The target is a bacterial ferritin-like domain-containing protein.

Target sequence: MSLDHPRLVDSLRKAYSAEKAASFAYIGHAASLKDPREKAAVQRIEQDEWDHRRNVLEIMRRHDIEVSRWYEIKYHVIGKLLGLSCHLIGRFMPYFFAGRLESGNVCEYFVMIRYFHELDITEHDEMLYEMGIREKEHEVHFLDLVRDARWFPLFERIFSWGDRKSFNDVDLEDRRPVARSDRYCARYRSSRR

Starting nanobody, numbered sequentially along the chain: DVQLVESGGGLVHPGGSLRLSCAASGRTFGIWASGWFRQAPGKDREFVAAIRLSGVFKYYADSVQGRFTISRDNDKNSVYLQMNSLKPEDTAVYYCAADDGGFGLTSEEDVDYWGRGTQVTVSS

Modelled complex:
Amino acid sequence: MSLDHPRLVDSLRKAYSAEKAASFAYIGHAASLKDPREKAAVQRIEQDEWDHRRNVLEIMRRHDIEVSRWYEIKYHVIGKLLGLSCHLIGRFMPYFFAGRLESGNVCEYFVMIRYFHELDITEHDEMLYEMGIREKEHEVHFLDLVRDARWFPLFERIFSWGDRKSFNDVDLEDRRPVARSDRYCARYRSSRR
Amino acid sequence: DVQLVESGGGLVHPGGSLRLSCAASGRTFGIWASGWFRQAPGKDREFVAAIRLSGVFKYYADSVQGRFTISRDNDKNSVYLQMNSLKPEDTAVYYCAADDGGFGLTSEEDVDYWGRGTQVTVSS
């Protein structure tokens, strides 16, 4: 079924390609790590991103949304470059920026719930919520690795991680998906306009 | 570092129920997943159940699926295992486990912290 919601369509197409970029970046990140536990953790996060990419495609197919060739090319290149850069920029920077990106990704999935509800579609609520929660778990993992690093206060000041640095900031008890996404994501303004 | 303390074990008849508790203390931030393993006499320690930090993602061994339920209370740094429809095969020492550095807890090698264990005995 086609959707009369250009912002939602663009968000889904972008998310599908961006998950590939994330996966490629984490492949390079894991390859640059020496600690087997850190490497294994990043590899598991990579697998989550491939699963998210598959889930987004399933949603897109359900609604006859075509993959964007431009986004696929763009994010393919970005992902490969990010993965290569992990070998050059030390241990701190890949973790900090991975967590910073994950912080933004939480709201990308939560806001999709709101967009679908504007069309009276609720069938994807559980999947989108679980993907957003998974992104939040990634964020907290990376934050825990860099929170006490001596460079963290400086990078936080310059690049701003965001205000919601605790998993407790997500209200797991609120069963109203739209209200939950609005409360959590108010500061991110999903449109950026 | 992290200390895990189990409670709630005991003797129960087949078909009965028990609830195990695991309280974490010390440095508890950064604990990524918590769960339960068990070791029956003469056997290797095996995975039972795990729950991730969010409480949304739960994992169970095939042998306990549908009978055991794992849950967590982040305010109390506690993880619970509700064991229903207990069988004699469930007789084991149950160990609380936590993962500090990765997302895995389905293998003994993934575990960073162990509790002391609590005995569960199911007998007629």
């Amino acid at each position: 079924m086609s959707l009369d919601h250009p912002r939602l369509v663009d968000s889904l197409r972008k998310a599908y390609s961006a998950e590939k970029a994330a996966s490629f970046a984490y492949i390079g990140h894991a390859a640059s790590l020496k600690d087997p536990r850190e490497k294994a953790a990043v590899q598991r996060i990579e697998q989550d991103e491939w699963d998210h990419r598959r889930n987004v495609l399933e949603i897109m197919r359900r609604h006859d949304i075509e993959v964007s060739r431009w986004y696929e090319i763009k994010y393919h290149v970005i992902g490969k470059l990010l993965g290569l850069s992990c070998h050059l920029i030390g241990r701190f920077m890949p973790y900090f920026f991975a967590g910073r990106l994950e912080s933004g990704n939480v709201c990308e999935y939560f806001v999709m719930i709101r967009y679908f509800h504007e069309l009276d579609i609720t069938e994807h609520d559980e999947m989108l919520y679980e993907m957003g929660i998974r992104e939040k778990e990634h964020e907290v993992h990376f934050l825990d690795l860099v929170r006490d690093a001596r460079w963290f206060p400086l990078f936080e000041r310059i690049f701003s991680w965001g205000d919601r640095k605790s998993f407790n900031d997500v209200d797991l008890e609120d069963r109203r998906p739209v209200a939950r996404s609005d409360r959590y994501c108010a500061r991110y303004r999903s449109s950026r306009r | 570092d992290v200390q895990l303390v189990e409670s709630g074990g005991g003797l129960v008849h087949p078909g009965g129920s028990l609830r195990l508790s695991c309280a974490a203390s010390g440095r508890t931030f950064g604990i990524w997943a918590s769960g339960w393993f068990r070791q029956a006499p003469g056997k290797d320690r095996e995975f039972v159940a795990a729950i991730r930090l969010s409480g949304v993602f739960k994992y169970y061994a095939d042998s306990v699926q549908g009978r055991f339920t794992i849950s967590r209370d982040n305010d109390k740094n506690s993880v619970y295992l509700q064991m229903n429809s207990l069988k004699p095969e469930d007789t084991a020492v149950y160990y609380c486990a936590a993962d500090d550095g990765g997302f895995g807890l389905t293998s003994e090698e993934d575990v960073d912290y162990w509790g002391r264990g609590t005995q569960v005995t199911v007998s007629s």

All structures and binding effects here were computed, not measured.

## Mutant 1: positions 30 and 112

The replacements were glycine 30 to aspartate in CDR1 and aspartate 112 to glutamate in CDR3. Gly30's backbone had hydrogen-bonded to target Asp144, and Asp112 had formed a salt bridge with target Arg37. For this pair, the model expected binding to fall. No reliable pose emerged, though a new carboxylate beside Asp144 could plausibly have been repelled.

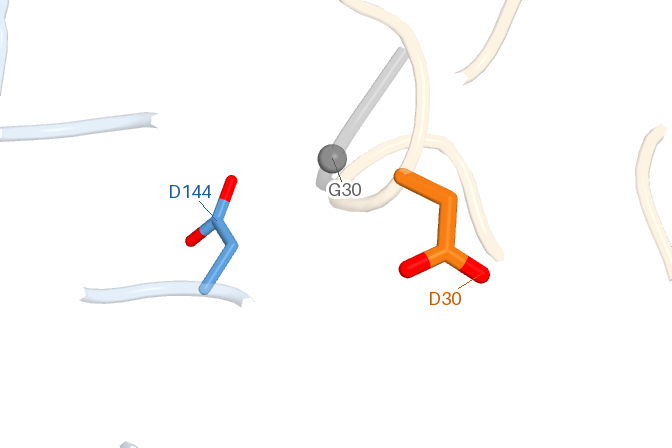
Glycine 30 to aspartate, overlaid on the earlier pose near target Asp144, with old side chains gray, new ones orange and target residues blue. The close-ups each come from a single predicted structure, whose polar contacts are dashed; the text goes by what most predictions agree on, which may be fewer bonds.

## Mutant 2: positions 54 and 104

Serine 54 went to histidine and glycine 104 to leucine. Ser54, in CDR2, had hydrogen-bonded to target Glu137 through backbone and side chain, and rested against Phe167. Gly104 had only grazed target Arg44. Given these replacements, binding was predicted to drop. The placement was uncertain, but histidine may have been too bulky to reproduce serine's close hydrogen bonding.

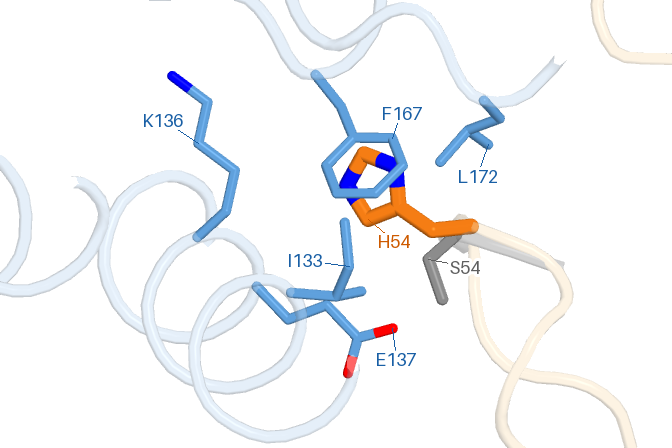
Serine 54 to histidine, overlaid near target Glu137 and Phe167.

## Mutant 3: positions 29 and 100

Phenylalanine 29 went to tyrosine and aspartate 100 to glutamate. Phe29 had brushed target Asp144, while Asp100 had no stable contact. For this mutant, predicted binding was higher, and it became the baseline.

Tyr29 packed against Asp144, and Glu100 formed a salt bridge with target Arg37, perhaps helped by its extra methylene. Elsewhere, binder Trp32 gained target Ala41, binder Val56 gained target Leu172, and binder Arg52 approached the like-charged target Arg44. Either replacement could have driven the improvement.

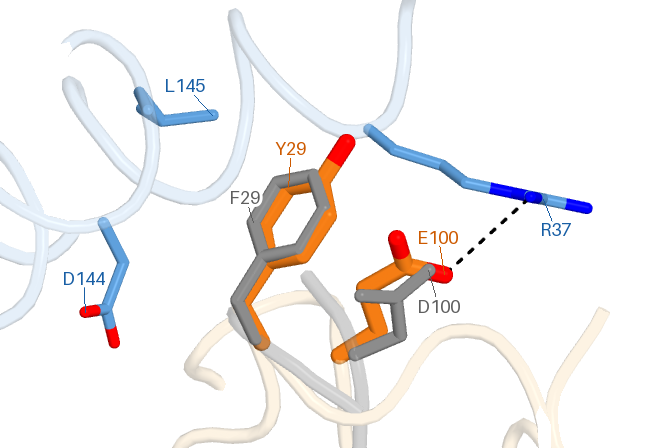
Phenylalanine 29 to tyrosine and aspartate 100 to glutamate, with target Arg37, Asp144 and Leu145.

## Mutant 4: positions 108 and 112

Glutamate 108 went to valine and aspartate 112 to serine. Neither CDR3 acid had a lasting target contact in this baseline. The variant was predicted to be a better binder than the baseline, and both replacements were kept.

The new residues made no stable contacts either. Binder Arg52 lost its unfavorable proximity to target Arg44, which may have helped, but direct contacts did not explain the gain.

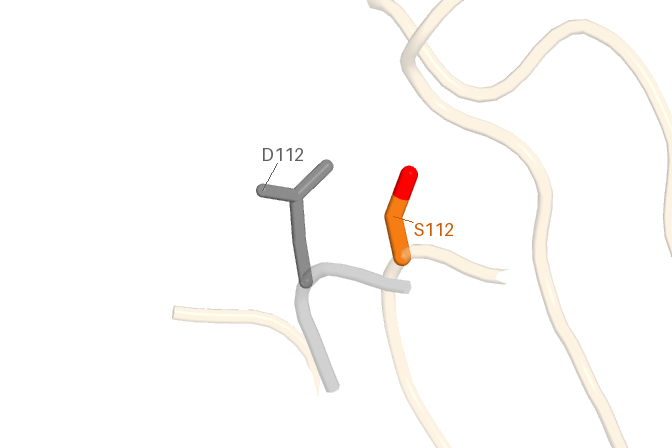
Aspartate 112 to serine, with no target residue close enough to draw.

## Mutant 5: positions 56 and 103

Valine 56 went to leucine and phenylalanine 103 to leucine. Val56 had packed against target Ile133 and Leu172, while Phe103 had no consistent partner. The model expected binding to fall, so the baseline stood.

Leu56 kept Ile133 and traded Leu172 for Tyr129, and Leu103 just reached target Arg44. These modest shifts did not clearly account for the decline.

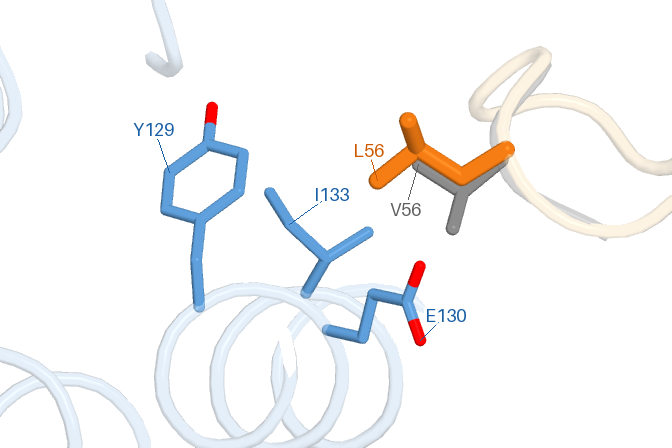
Valine 56 to leucine, with target Tyr129, Glu130 and Ile133.

## Mutant 6: positions 56 and 106

Valine 56 to leucine was paired with threonine 106 to arginine. Val56 had lain against target Ile133 and Leu172, and Thr106 had made no steady contact. With this pair, predicted binding dropped sharply, and the pose was unresolved. Extra positive charge in CDR3 might have suited target Arg37 and Arg44 poorly, but that was conjecture.

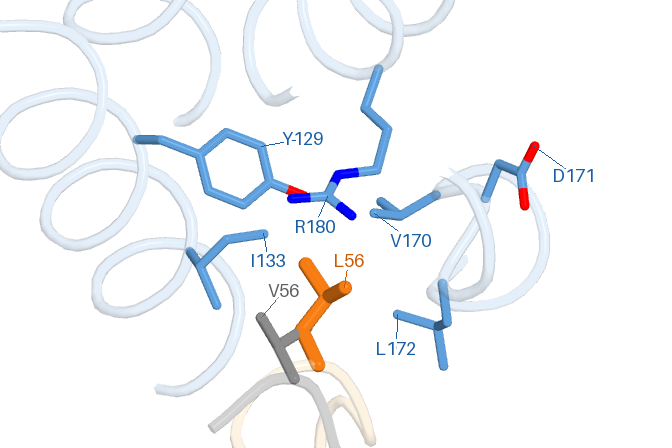
Valine 56 to leucine, with target Tyr129, Ile133 and Leu172.

## Mutant 7: positions 32 and 52

Tryptophan 32 went to tyrosine and arginine 52 to leucine. Trp32 had covered target Ala41, Arg44, Ile45, Glu137 and His141. Arg52 had formed a salt bridge with Glu137 while lying against the like-charged target Arg134. Predicted binding was much lower, with no dependable pose. Leucine could not supply the salt bridge and tyrosine offered a smaller ring, so either loss might have mattered.

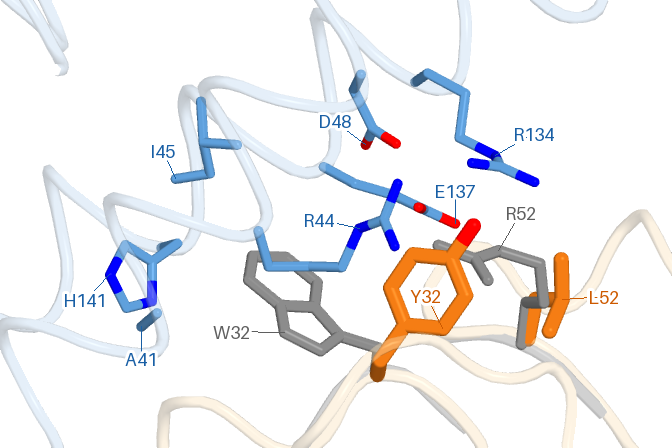
Tryptophan 32 to tyrosine and arginine 52 to leucine, overlaid near target Arg44, Arg134, Glu137 and His141.

## Mutant 8: positions 54 and 57

Serine 54 went to tyrosine and phenylalanine 57 to glycine. Ser54 had hydrogen-bonded to target Glu137, and Phe57 had packed against target Glu130 and Ile133. This variant was predicted to be a far worse binder than the baseline. It could not be placed reliably. Tyrosine probably crowded a tight site, while glycine removed a ring that had covered the target's helix.

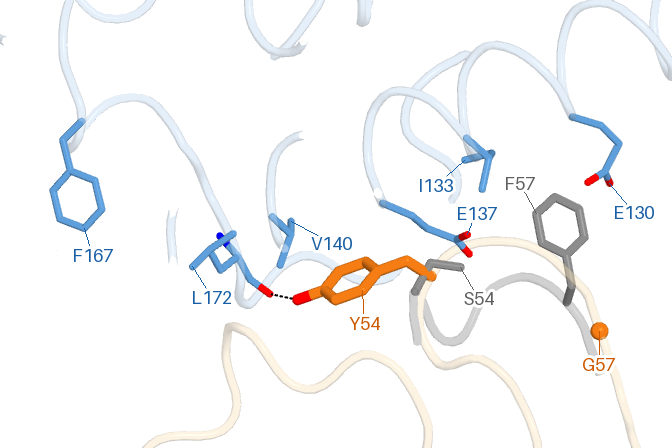
Serine 54 to tyrosine and phenylalanine 57 to glycine, with target Glu130, Ile133, Glu137 and Phe167.

## Mutant 9: positions 33 and 100

Alanine 33 went to threonine and glutamate 100 back to aspartate. Ala33 had no stable contact, whereas Glu100 had both packed and paired its charge with target Arg37. The model expected binding to fall.

Asp100 kept the salt bridge but lost the packing, and Thr33 found no partner. Binder Trp32 exchanged its contact with target Ala41 for a hydrogen bond to His141, and binder Phe103 gained target Arg44 and Ile45. Glutamate's length may have mattered beyond its charge, although Thr33 could also have been responsible.

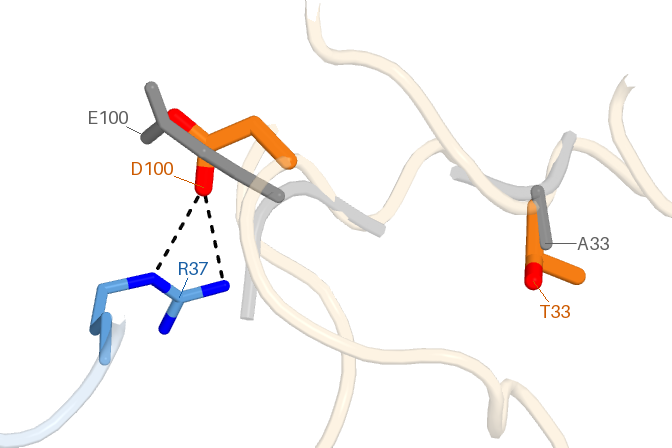
Glutamate 100 to aspartate and alanine 33 to threonine, with target Arg37.

## Mutant 10: positions 54 and 113

Serine 54 went to aspartate and tyrosine 113 to glycine. Ser54 had hydrogen-bonded to target Glu137, and Tyr113 to target Arg37. Given these replacements, computed binding dropped steeply, leaving no trustworthy pose. Aspartate would have set a negative charge against Glu137, and glycine had no side chain to offer Arg37.

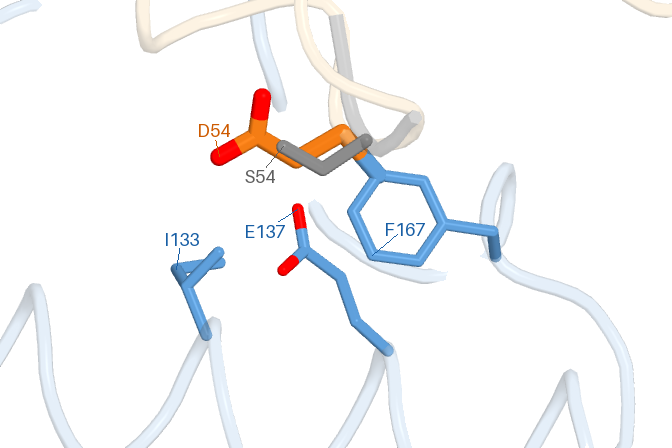
Serine 54 to aspartate, with target Ile133, Glu137 and Phe167.

## Mutant 11: positions 29 and 32

Tyrosine 29 went back to phenylalanine and tryptophan 32 to tyrosine. In this baseline, Tyr29 had packed against target Glu38, His141 and Leu145, and Trp32 had spanned the neighboring patch, including Ile45 and Glu137. Predicted binding was far lower, and the pose was uncertain. This second setback involving Tyr32 suggested a preference for the larger indole, though neither mutant isolated it.

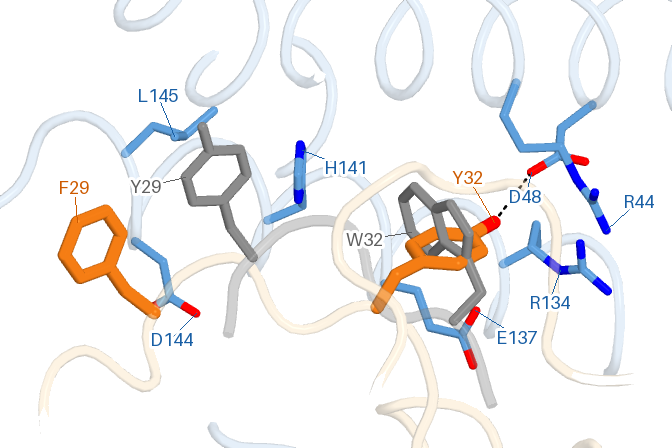
Tyrosine 29 to phenylalanine and tryptophan 32 to tyrosine, with target Arg44, Glu137, His141 and Leu145.

## Mutant 12: positions 27 and 30

Arginine 27 went to proline and glycine 30 to asparagine. Arg27 had sat near the like-charged target Arg37, and Gly30 had lightly touched target Ala41 and His141. The variant was predicted to bind much worse than the baseline. No convincing pose was found. Both replacements restrict backbone geometry and may have distorted CDR1, outweighing any relief of repulsion.

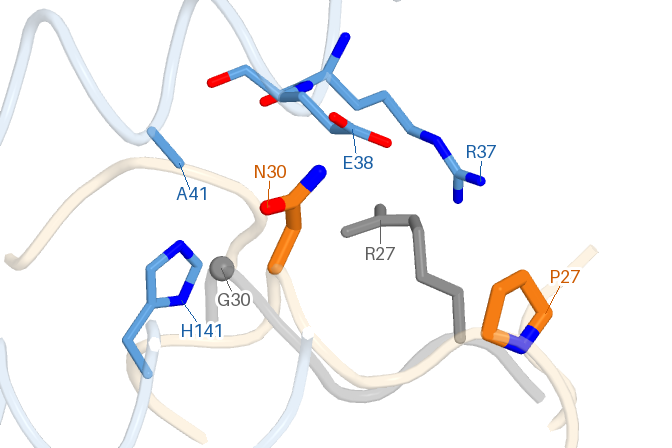
Arginine 27 to proline and glycine 30 to asparagine, with target Arg37, Ala41 and His141.

## Mutant 13: positions 31 and 56

Isoleucine 31 went to glycine and valine 56 to leucine. Ile31 had no lasting contact, and Val56 had packed against target Ile133 and Leu172. The model expected binding to rise greatly, and this became the baseline.

Leu56 packed against Tyr129 and Ile133, as in mutant 5, while Gly31 made no stable contact. Binder Arg27 and Arg52 gained salt bridges to target Asp144 and Asp48, respectively. Binder Glu100 gained target Ala41, while binder Trp32 lost Ala41, Ile45 and His141. Since Leu56 had also appeared in two weaker mutants, glycine may have let CDR1 settle differently, but it was never tested alone.

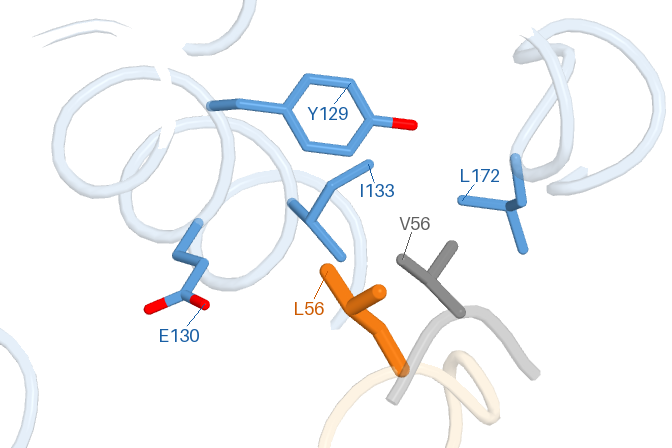
Valine 56 to leucine, with target Tyr129, Ile133 and Leu172.

## Mutant 14: positions 54 and 100

Serine 54 went to aspartate and glutamate 100 to methionine. Ser54 had retained its hydrogen bonds to target Glu137, and Glu100 had packed against target Arg37 and Ala41. With these replacements, predicted binding dropped heavily, and no pose was reliable. Repulsion from Glu137 was again plausible, and methionine removed a favorable charge near Arg37.

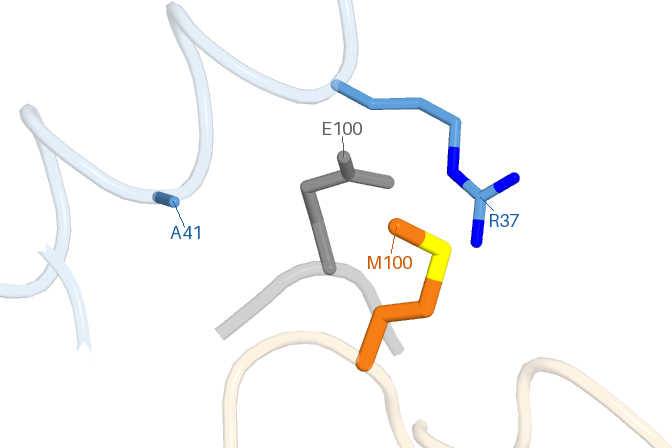
Glutamate 100 to methionine, with target Arg37 and Ala41.

## Mutant 15: positions 100 and 112

Glutamate 100 went to tryptophan and serine 112 to methionine. Both had rested against target Arg37, and Glu100 also against Ala41. For this pair, predicted binding was lower.

Trp100 kept those contacts and added target Glu38, His141 and Leu145, while Met112 stayed against Arg37. The broader packing apparently did not compensate for the lost charge or added bulk.

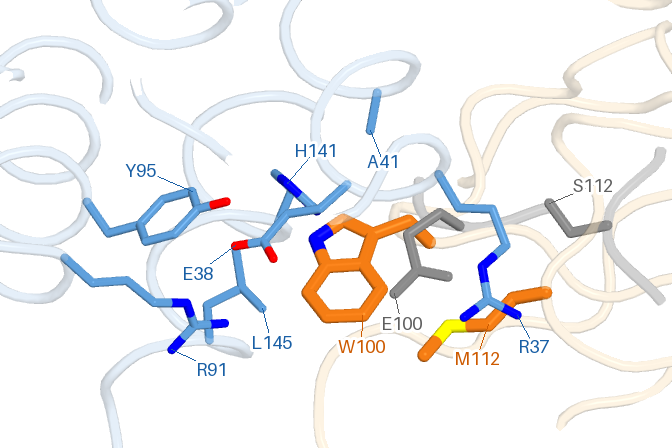
Glutamate 100 to tryptophan and serine 112 to methionine, with target Arg37, Ala41, His141 and Leu145.

## What the predictions favor

Mutant 13 was the best overall, with predicted binding far above the start and a moderately confident interface. It carried Tyr29, Gly31, Leu56, Glu100, Val108 and Ser112.

Final sequence: DVQLVESGGGLVHPGGSLRLSCAASGRTYGGWASGWFRQAPGKDREFVAAIRLSGLFKYYADSVQGRFTISRDNDKNSVYLQMNSLKPEDTAVYYCAADEGGFGLTSVEDVSYWGRGTQVTVSS

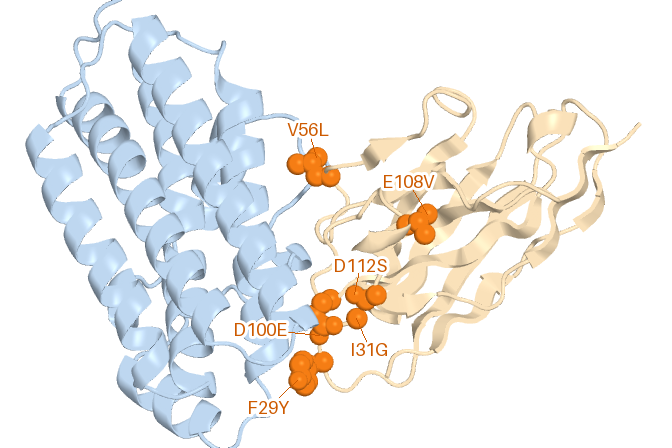
The final complex, with the target pale blue, the binder pale orange and the changed side chains as orange spheres.

On this largely helical, charged surface, the predictions favor matched charges with hydrophobic packing alongside. In CDR2, that means Arg52 pairing with target Asp48 and Glu137, and a small, neutral Ser54 hydrogen-bonding to Glu137. Around them, binder Leu53, Leu56 and Phe57 cover target Tyr129, Ile133, Val140 and Phe167.

In CDR1, the favored arrangement has Arg27 and the Gly30 backbone engaging target Asp144, Tyr29 against target Leu145, and a flexible Gly31. In CDR3, Glu100, Ser112 and Tyr113 surround target Arg37, Asp110 pairs with target Arg44, and Phe103 covers target Ala41, Arg44 and Ile45.

The predictions argue against bulky or acidic residues at binder position 54, side chains at 30, hydrophobic replacements at 52 or 100, and stripping the rings from 57 or 113. Shrinking Trp32 also fared badly, although it was not among the final design's main contacts. Every mutant carried two replacements, so these single-position preferences remain inferences.